Student: What are we starting from, and how does it sit on the target?

Tutor: A nanobody against the bacterial UPF0311 protein D2V17_06745. All structures and outcomes here are computed, and none has been checked by experiment.

Target: MVFAGKRLLLAALAAGASAAPAVAQDAPEPGLELLYRSVVTLGPAIEVGETGRGMRRIIPITGGTFEGPAIRGEILPMGWDWQLDRADGCTEIIADYFLRTDDGVVINVVNSGALCRPGEDGTPPPVRTSPVFEAPLGKYAWLSKGGYIGTLGFDPAAAEPAVVITVYRAN

Starting nanobody: EVQLVESGGGLVQAGGSLRLSCAASGSISSVFDTGWYRQAPGKQRVVVASITSGGITDYSNSVKGRFTISRDNAKNTVYLQMNSLKPEDTAVYYCWLLLRNLKEYWGQGTQVTVSS

Modelled complex:
């Protein structure tokens, strides 16, 4: 039984108005809370070339830092973004890399998204990603039980090639 | 660091043609997309045409069929061939380049003026 509380209480007469609040009133409305902001340093691209799925490229991940209210530390200098250029002009991003917390815990992140060309408004679409964490049992195991959204940006203060990745937890 | 240098703008009569060039120099290691924007007096800068590193093109509706974007990878140069020019094409045209790390670069702009 799933629609308890529906105003389908027999719907007295909604005279021509759309019942704007009637749709999906029972659906969760999660917010987003900052998990951390990171600066992820990148190595030179390694071109794989045309494969059966499209043009492939490796972007090495060479280090960085991350900091948030509940977790902070460094990006290990290992891992990569396994990119695929698609026929629609987007590049798929699949970054597989590792965090080490300031108290020494190693956590895997696999972060997926797409970089696409500008639309008619003349700006590149914002890059939104879906990071997935695998943390060892213990202090940070809650990371593996949540849903997350990432954003990508550029930090003009970075001295070397880098991206800014900010991760939010759905609550 | 990347520098973008546009050339080819100028004054032309309606119905005429111009070819813009944008030469890129510096550390251009991982281009995702490049192209042309324009800004008419009193208006916002808007995209005209773009071409990805893989050669996929796109055009604003106002220029489709009249403008052609192309690139010469050996010269690190992107071109905009503008045919059948109209007075409403009058604008400053800016070269634009987006690297895969999301860093953007802009040229200084070149004026195109189409007289009736």
């Amino acid at each position: 039984m799933v629609f308890a509380g529906k105003r389908l209480l027999l719907a007295a007469l909604a005279a021509g108005a759309s019942a704007a609040p009637a749709v999906a009133q029972d659906a969760p409305e999660p917010g987003l809370e900052l998990l951390y902001r990171s600066v992820v340093t990148l190595g030179p691209a390694i071109e794989v070339g045309e494969t059966g799925r499209g043009m492939r490229r490796i972007i090495p991940i060479t280090g960085g830092t991350f900091e948030g209210p509940a977790i902070r530390g460094e990006i290990l200098p290992m891992g990569w973004d396994w990119q695929l250029d698609r026929a629609d002009g987007c590049t798929e991003i699949i970054a597989d890399y590792f965090l080490r917390t300031d108290d020494g815990v190693v956590i895997n992140v696999v972060n997926s998204g797409a970089l696409c060309r500008p639309g008619e408004d003349g700006t590149p679409p914002p890059v939104r990603t879906s990071p997935v964490f695998e943390a060892p049992l213990g202090k940070y195991a809650w990371l593996s039980k949540g849903g997350y959204i990432g954003t990508l940006g550029f930090d003009p203060a970075a001295a070397e090639p880098a991206v800014v990745i900010t991760v939010y937890r759905a609550n | 660091e990347v520098q973008l240098v546009e050339s080819g703008g100028g004054l032309v009569q309606a119905g005429g043609s111009l070819r813009l060039s944008c030469a890129a120099s510096g550390s251009i290691s991982s281009v995702f997309d490049t192209g042309w924007y324009r800004q008419a007096p009193g208006k916002q800068r808007v995209v005209v045409a773009s071409i990805t590193s893989g050669g996929i093109t796109d055009y604003s509706n106002s220029v489709k069929g009249r403008f052609t974007i192309s690139r010469d990878n050996a010269k690190n140069t992107v071109y905009l061939q503008m045919n059948s020019l109209k007075p409403e094409d009058t604008a400053v045209y800016y070269c634009w380049l987006l690297l895969r790390n999301l860093k953007e670069y802009w040229g200084q702009g070149t004026q195109v003026t189409v007289s009736s």

Numbering runs sequentially along each chain, without an antibody scheme. The binder's Phe32 in CDR1 rests on target strand residues Thr91, Leu115 and Cys116. CDR2 and the framework meet the target loop running from Arg117. In CDR3, Arg100 forms a salt bridge with target Asp85, while Leu102 and Lys103 lie against the patch around target Leu152 and Phe154.

Student: What does the first trial, p.Ser29Trp in CDR1, do?

Tutor: It is predicted to boost binding greatly, and becomes the incumbent, the design that new swaps build on and are compared with. Ser29 had no stable partner. Tryptophan reaches target Leu42, Ile59 and Pro161 and hydrogen-bonds to the Gly43 backbone. Its broad ring probably suits this site by covering nonpolar surface while offering an NH donor.

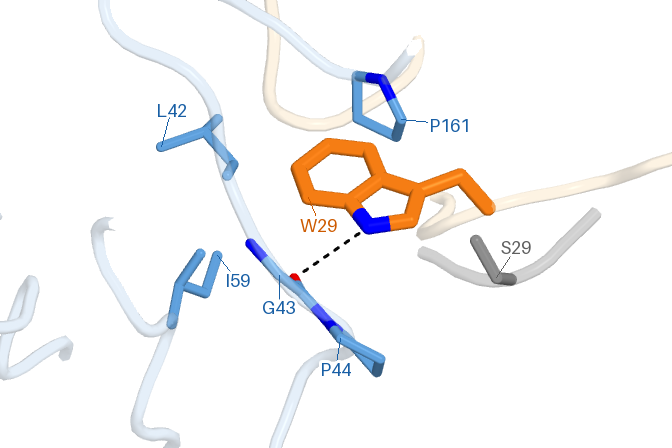
The p.Ser29Trp site near target Leu42, Gly43, Ile59 and Pro161, with the old side chain gray, the new one orange and target residues blue. Here and below, any dashes link polar atoms that lie close in one sampled model; the text goes by what most predictions agree on, which may be fewer bonds.

Student: And p.Asp33Glu, also in CDR1?

Tutor: That comes out behind in the prediction and is dropped. Both acids form a salt bridge with target Arg117, and glutamate adds some packing against it. Elsewhere, binder Leu98 loses target Pro124, so the longer side chain may shift the fit, though the local contacts don't explain the setback.

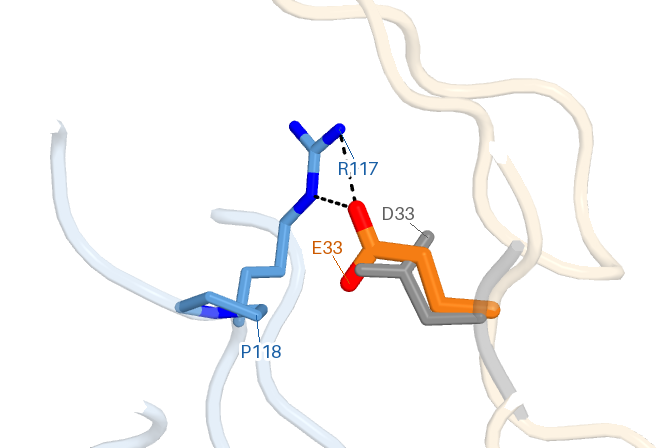
The p.Asp33Glu swap beside target Arg117 and Pro118.

Student: Suppose p.Ile56Asp in CDR2 comes with p.Arg100His, p.Leu102Tyr and p.Lys103Arg in CDR3?

Tutor: The set is expected to hurt, so the incumbent stays. The nanobody adopts a different pose. Asp56 loses isoleucine's contacts with target Ala87 and Arg117. His100 leaves target Arg57 and Thr91 for the region around Leu42 and Gln83. Tyr102 keeps target Leu152, adds nonpolar neighbors and hydrogen-bonds to Asp81, while Arg103 still rests on Phe154. New contacts need not make a better interface, and no single swap can be blamed.

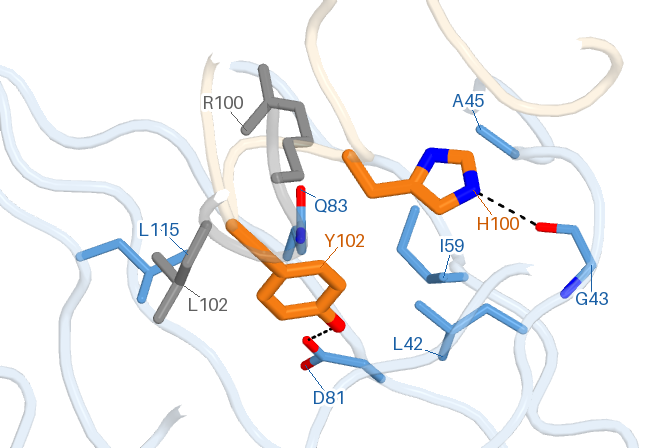
The p.Leu102Tyr and p.Arg100His swaps, with target Leu42, Gly43, Asp81, Gln83 and Leu115.

Student: What about p.Thr57Asn in CDR2?

Tutor: Predicted binding is essentially unchanged, and the swap isn't kept. Either side chain only grazes target Arg117. Binder Thr52 loses its packing on that arginine, apparently at little cost.

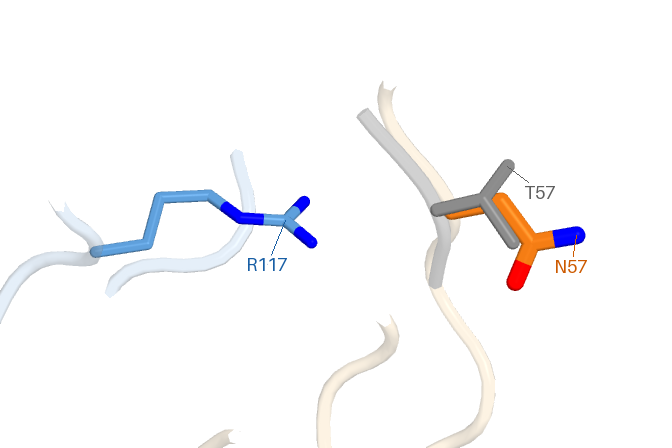
The p.Thr57Asn swap near target Arg117.

Student: How does p.Arg100Lys fare in CDR3?

Tutor: It is far less likely to bind, by the model, so arginine stays. Arginine lay against target Arg57 and Ile59 and hydrogen-bonded to Thr91. Lysine trades these for Gln83 and Leu115, yet remains near Arg57's like charge. Binder Trp29 also loses its bond to target Gly43, and gains elsewhere in CDR3 don't compensate. Arginine's flat, hydrogen-bonding tip probably matters beyond its charge.

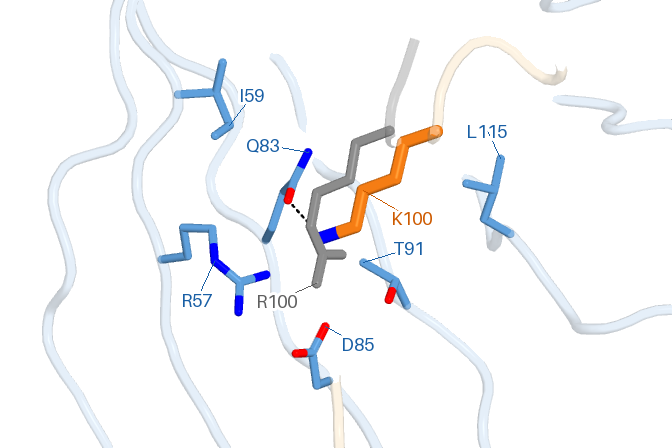
The p.Arg100Lys swap among target Arg57, Ile59, Gln83, Asp85 and Thr91.

Student: What if p.Phe32Tyr, p.Ile56Ser, p.Asn101Asp and p.Lys103Arg go in together, across the CDRs?

Tutor: They are predicted to diminish binding sharply and are discarded. In the incumbent, Phe32 touches target Leu115, Cys116 and Arg117; Ile56 meets Ala87 and Arg117; Asn101 bonds to the Ala162 backbone; and Lys103 lies on Phe154. The variant has no reliable placement, so I can't say which change is responsible.

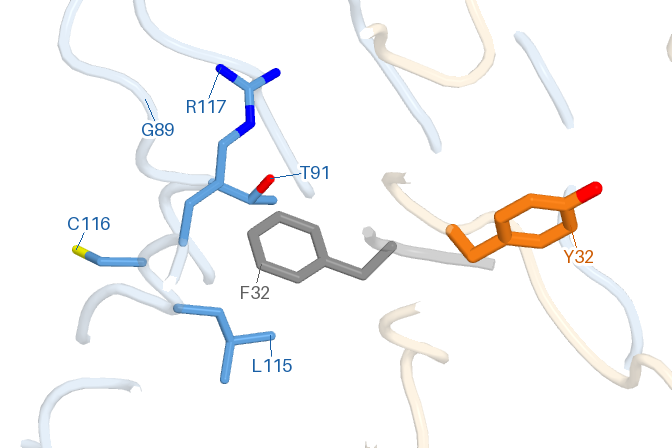
The p.Phe32Tyr swap, with target Thr91, Leu115, Cys116 and Arg117.

Student: And p.Phe32Ile alone?

Tutor: It falls far behind in the prediction and isn't kept. No trustworthy pose emerges. Isoleucine is nonpolar too, but shorter and branched near the backbone, so it may be unable to cover target Leu115 through Arg117 as the ring does.

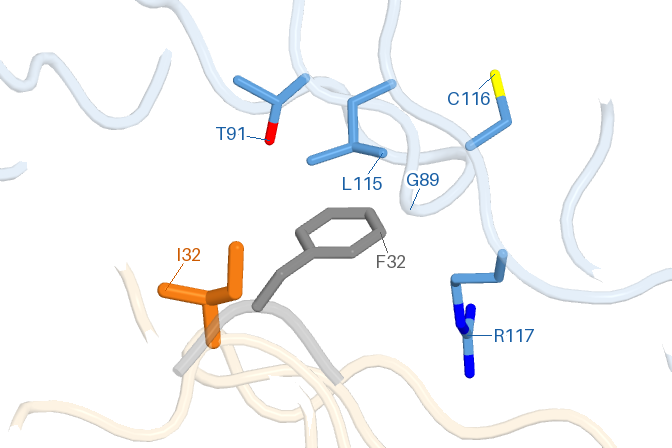
The p.Phe32Ile variant laid onto the earlier design's pose, near target Leu115, Cys116 and Arg117.

Student: What about p.Phe32Asp at that same spot?

Tutor: This is expected to hurt badly, and Phe32 remains. Again the model can't place the nanobody with confidence. Target Arg117 is nearby, but aspartate removes the ring and would put a charge against Leu115 and Cys116, where shedding its water is probably costly.

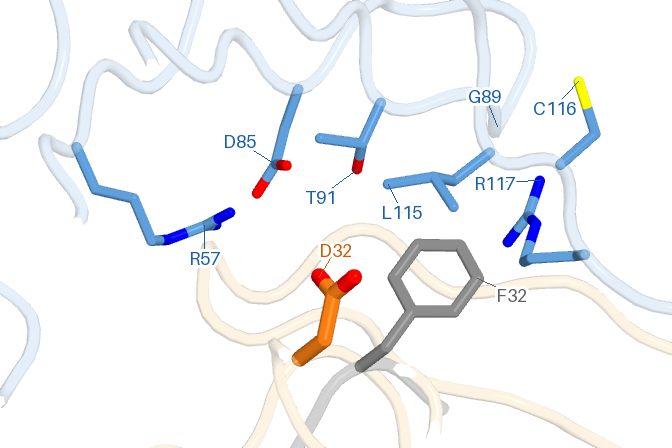
The p.Phe32Asp swap, with target Arg57, Leu115, Cys116 and Arg117.

Student: How about p.Phe32Trp together with p.Leu98Tyr, p.Arg100His and p.Leu102Tyr in CDR3?

Tutor: By the model, that variant is much less likely to bind, and it is set aside. Besides the Phe32 and Arg100 sites, it alters Leu98, which lay on target Pro124, and Leu102, which lay on Val127, Leu152 and Gly153. Crowding by the new rings is conceivable, but without a dependable pose the contacts offer no explanation.

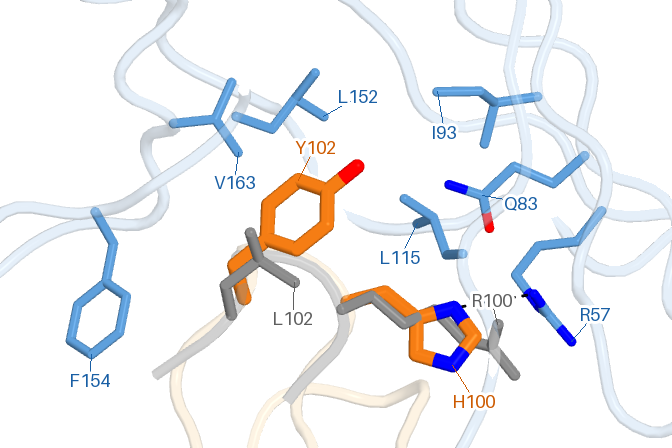
The p.Leu102Tyr and p.Arg100His swaps, with target Arg57, Gln83, Leu115, Leu152 and Phe154.

Student: What happens with p.Phe32Leu?

Tutor: It is predicted to diminish binding, though less severely than isoleucine or aspartate, and is dropped. Leucine keeps target Leu115 but loses Cys116 and Arg117, and binder Val47 comes away from target Gly122. Nonpolar character seems to do only part of the job, with the ring's breadth supplying the rest.

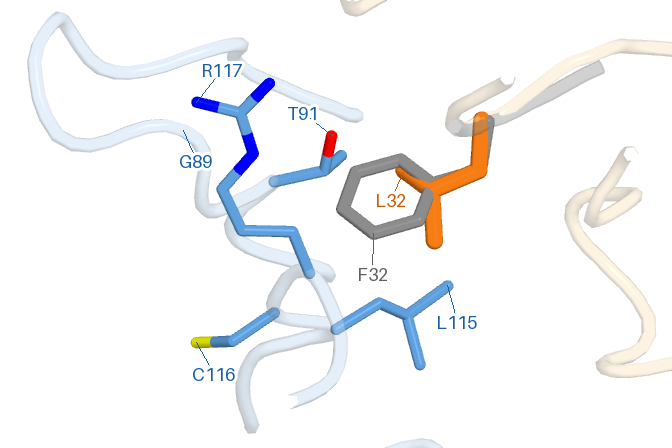
The p.Phe32Leu swap beside target Leu115, Cys116 and Arg117.

Student: What of p.Asp33Glu in CDR1 and p.Ser53Gly in CDR2, plus p.Trp96Met and p.Leu102Gly in CDR3?

Tutor: Together they come out ahead in the prediction and form the new incumbent. Glu33 keeps the salt bridge with target Arg117, and Gly53 gives up a faint touch on Arg57. Met96 only brushes target Pro118, where tryptophan packed, and Gly102 retains just glancing contact around Leu152.

The framework contacts also shift. Binder Tyr37 and Arg45 gain target Asp121, and Val46 gains Glu120, while a hydrogen bond and some packing at Gly122 go, as does a backbone bond between binder Ser50 and Arg117. Less bulk may let the nanobody settle differently against this loop. No swap can take the credit, and p.Asp33Glu alone was unfavorable.

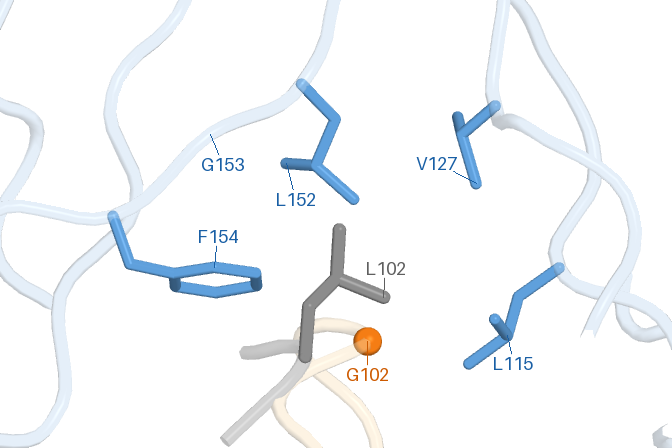
The p.Leu102Gly swap near target Leu115, Val127, Leu152 and Phe154.

Student: What does p.Asp58Asn do in CDR2?

Tutor: It is expected to hurt considerably, so aspartate stays. The salt bridge with target Arg117 dwindles to a slight touch. Binder Ser50 also loses its hydrogen bond to that arginine, and Val46 leaves target Glu120. Asparagine has nearly the same shape, which suggests the negative charge holds this arrangement together.

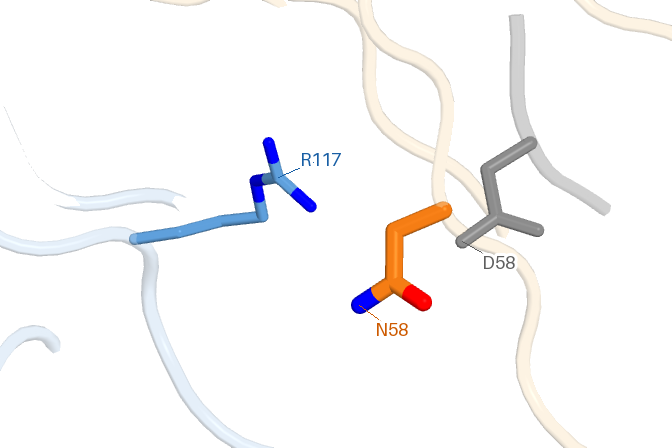
The p.Asp58Asn swap beside target Arg117.

Student: And p.Asn101Arg in CDR3?

Tutor: That lands far behind in the prediction and is rejected. Asparagine hydrogen-bonded to the backbone of target Ala162 and sat against Val163. The variant has no credible pose, so I can only suggest that a long, charged side chain fits poorly along this strand.

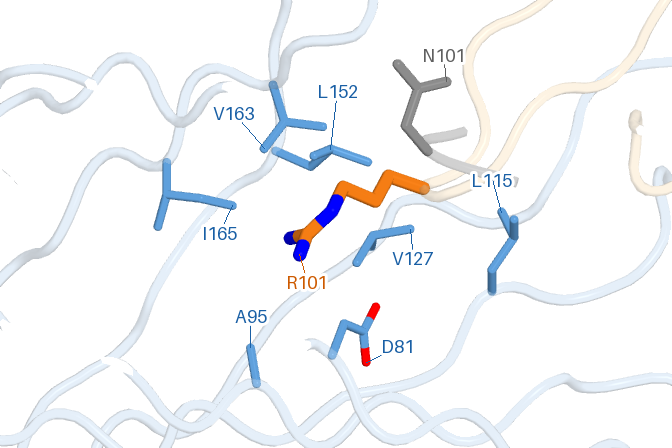
The p.Asn101Arg variant laid onto the earlier design's pose, near target Asp81, Leu115, Leu152 and Val163.

Student: How does p.Glu104Gln in CDR3 turn out?

Tutor: It is predicted to boost binding and joins the incumbent. Glutamine keeps the packing on target Pro124 and adds a hydrogen bond to the Gly122 backbone. Its amide can donate to a backbone carbonyl, which glutamate cannot. Removing a negative charge near a loop bearing Glu120 and Asp121 may also help.

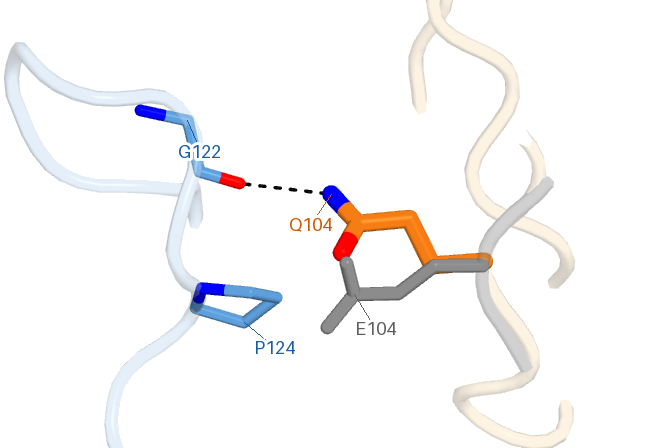
The p.Glu104Gln swap beside target Gly122 and Pro124.

Student: What about p.Phe32Ile on this incumbent?

Tutor: It is much less likely to bind, by the model, and isn't kept. This time there is a pose, in which isoleucine holds target Leu115 but loses Cys116 and Arg117. Binder Leu98 and Asn101 also lose their packing on target Pro124 and Val163, suggesting that the ring helps seat CDR3 too.

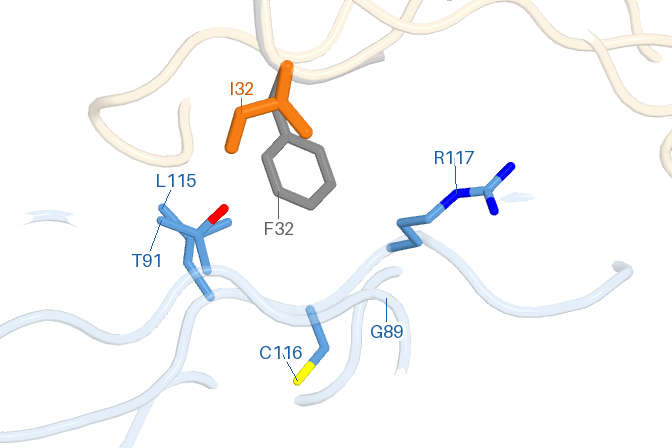
The p.Phe32Ile swap beside target Leu115, Cys116 and Arg117.

Student: Which design is best overall?

Tutor: The one carrying p.Ser29Trp, p.Asp33Glu, p.Ser53Gly, p.Trp96Met, p.Leu102Gly and p.Glu104Gln. It comes out far ahead of the start in the prediction, with a confidently modelled interface.

Final nanobody: EVQLVESGGGLVQAGGSLRLSCAASGSIWSVFETGWYRQAPGKQRVVVASITGGGITDYSNSVKGRFTISRDNAKNTVYLQMNSLKPEDTAVYYCMLLLRNGKQYWGQGTQVTVSS

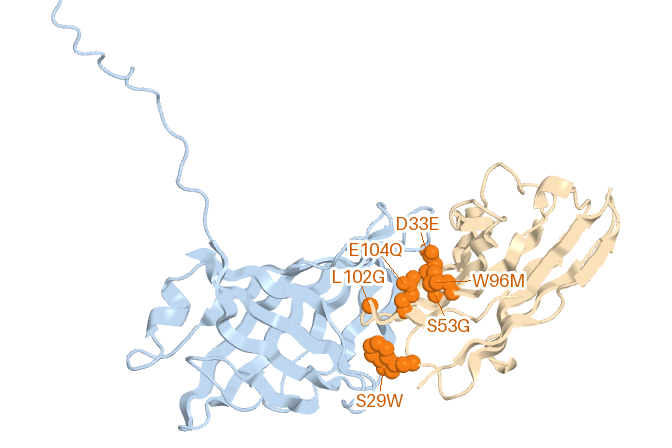
The whole final complex, with the target pale blue, the binder pale orange and side chains that differ from the start as orange spheres.

Student: So what does this target want from a binder?

Tutor: The predictions favor aromatic rings in CDR1: Trp29 over target Leu42, Ile59 and Pro161, and Phe32 across Leu115 through Arg117. They favor acids at binder positions 33 and 58 around target Arg117, with the charge at 58 especially important. In CDR3 they favor Arg100 near target Asp85, the compact Asn101 against Ala162 and Val163, and a neutral hydrogen-bond donor at 104 for the Gly122 backbone. Bulk at binder positions 96 and 102 appears dispensable, at least in the combination tried. They argue against aliphatic or acidic replacements for Phe32, neutralizing Asp58, lysine at 100 and arginine at 101.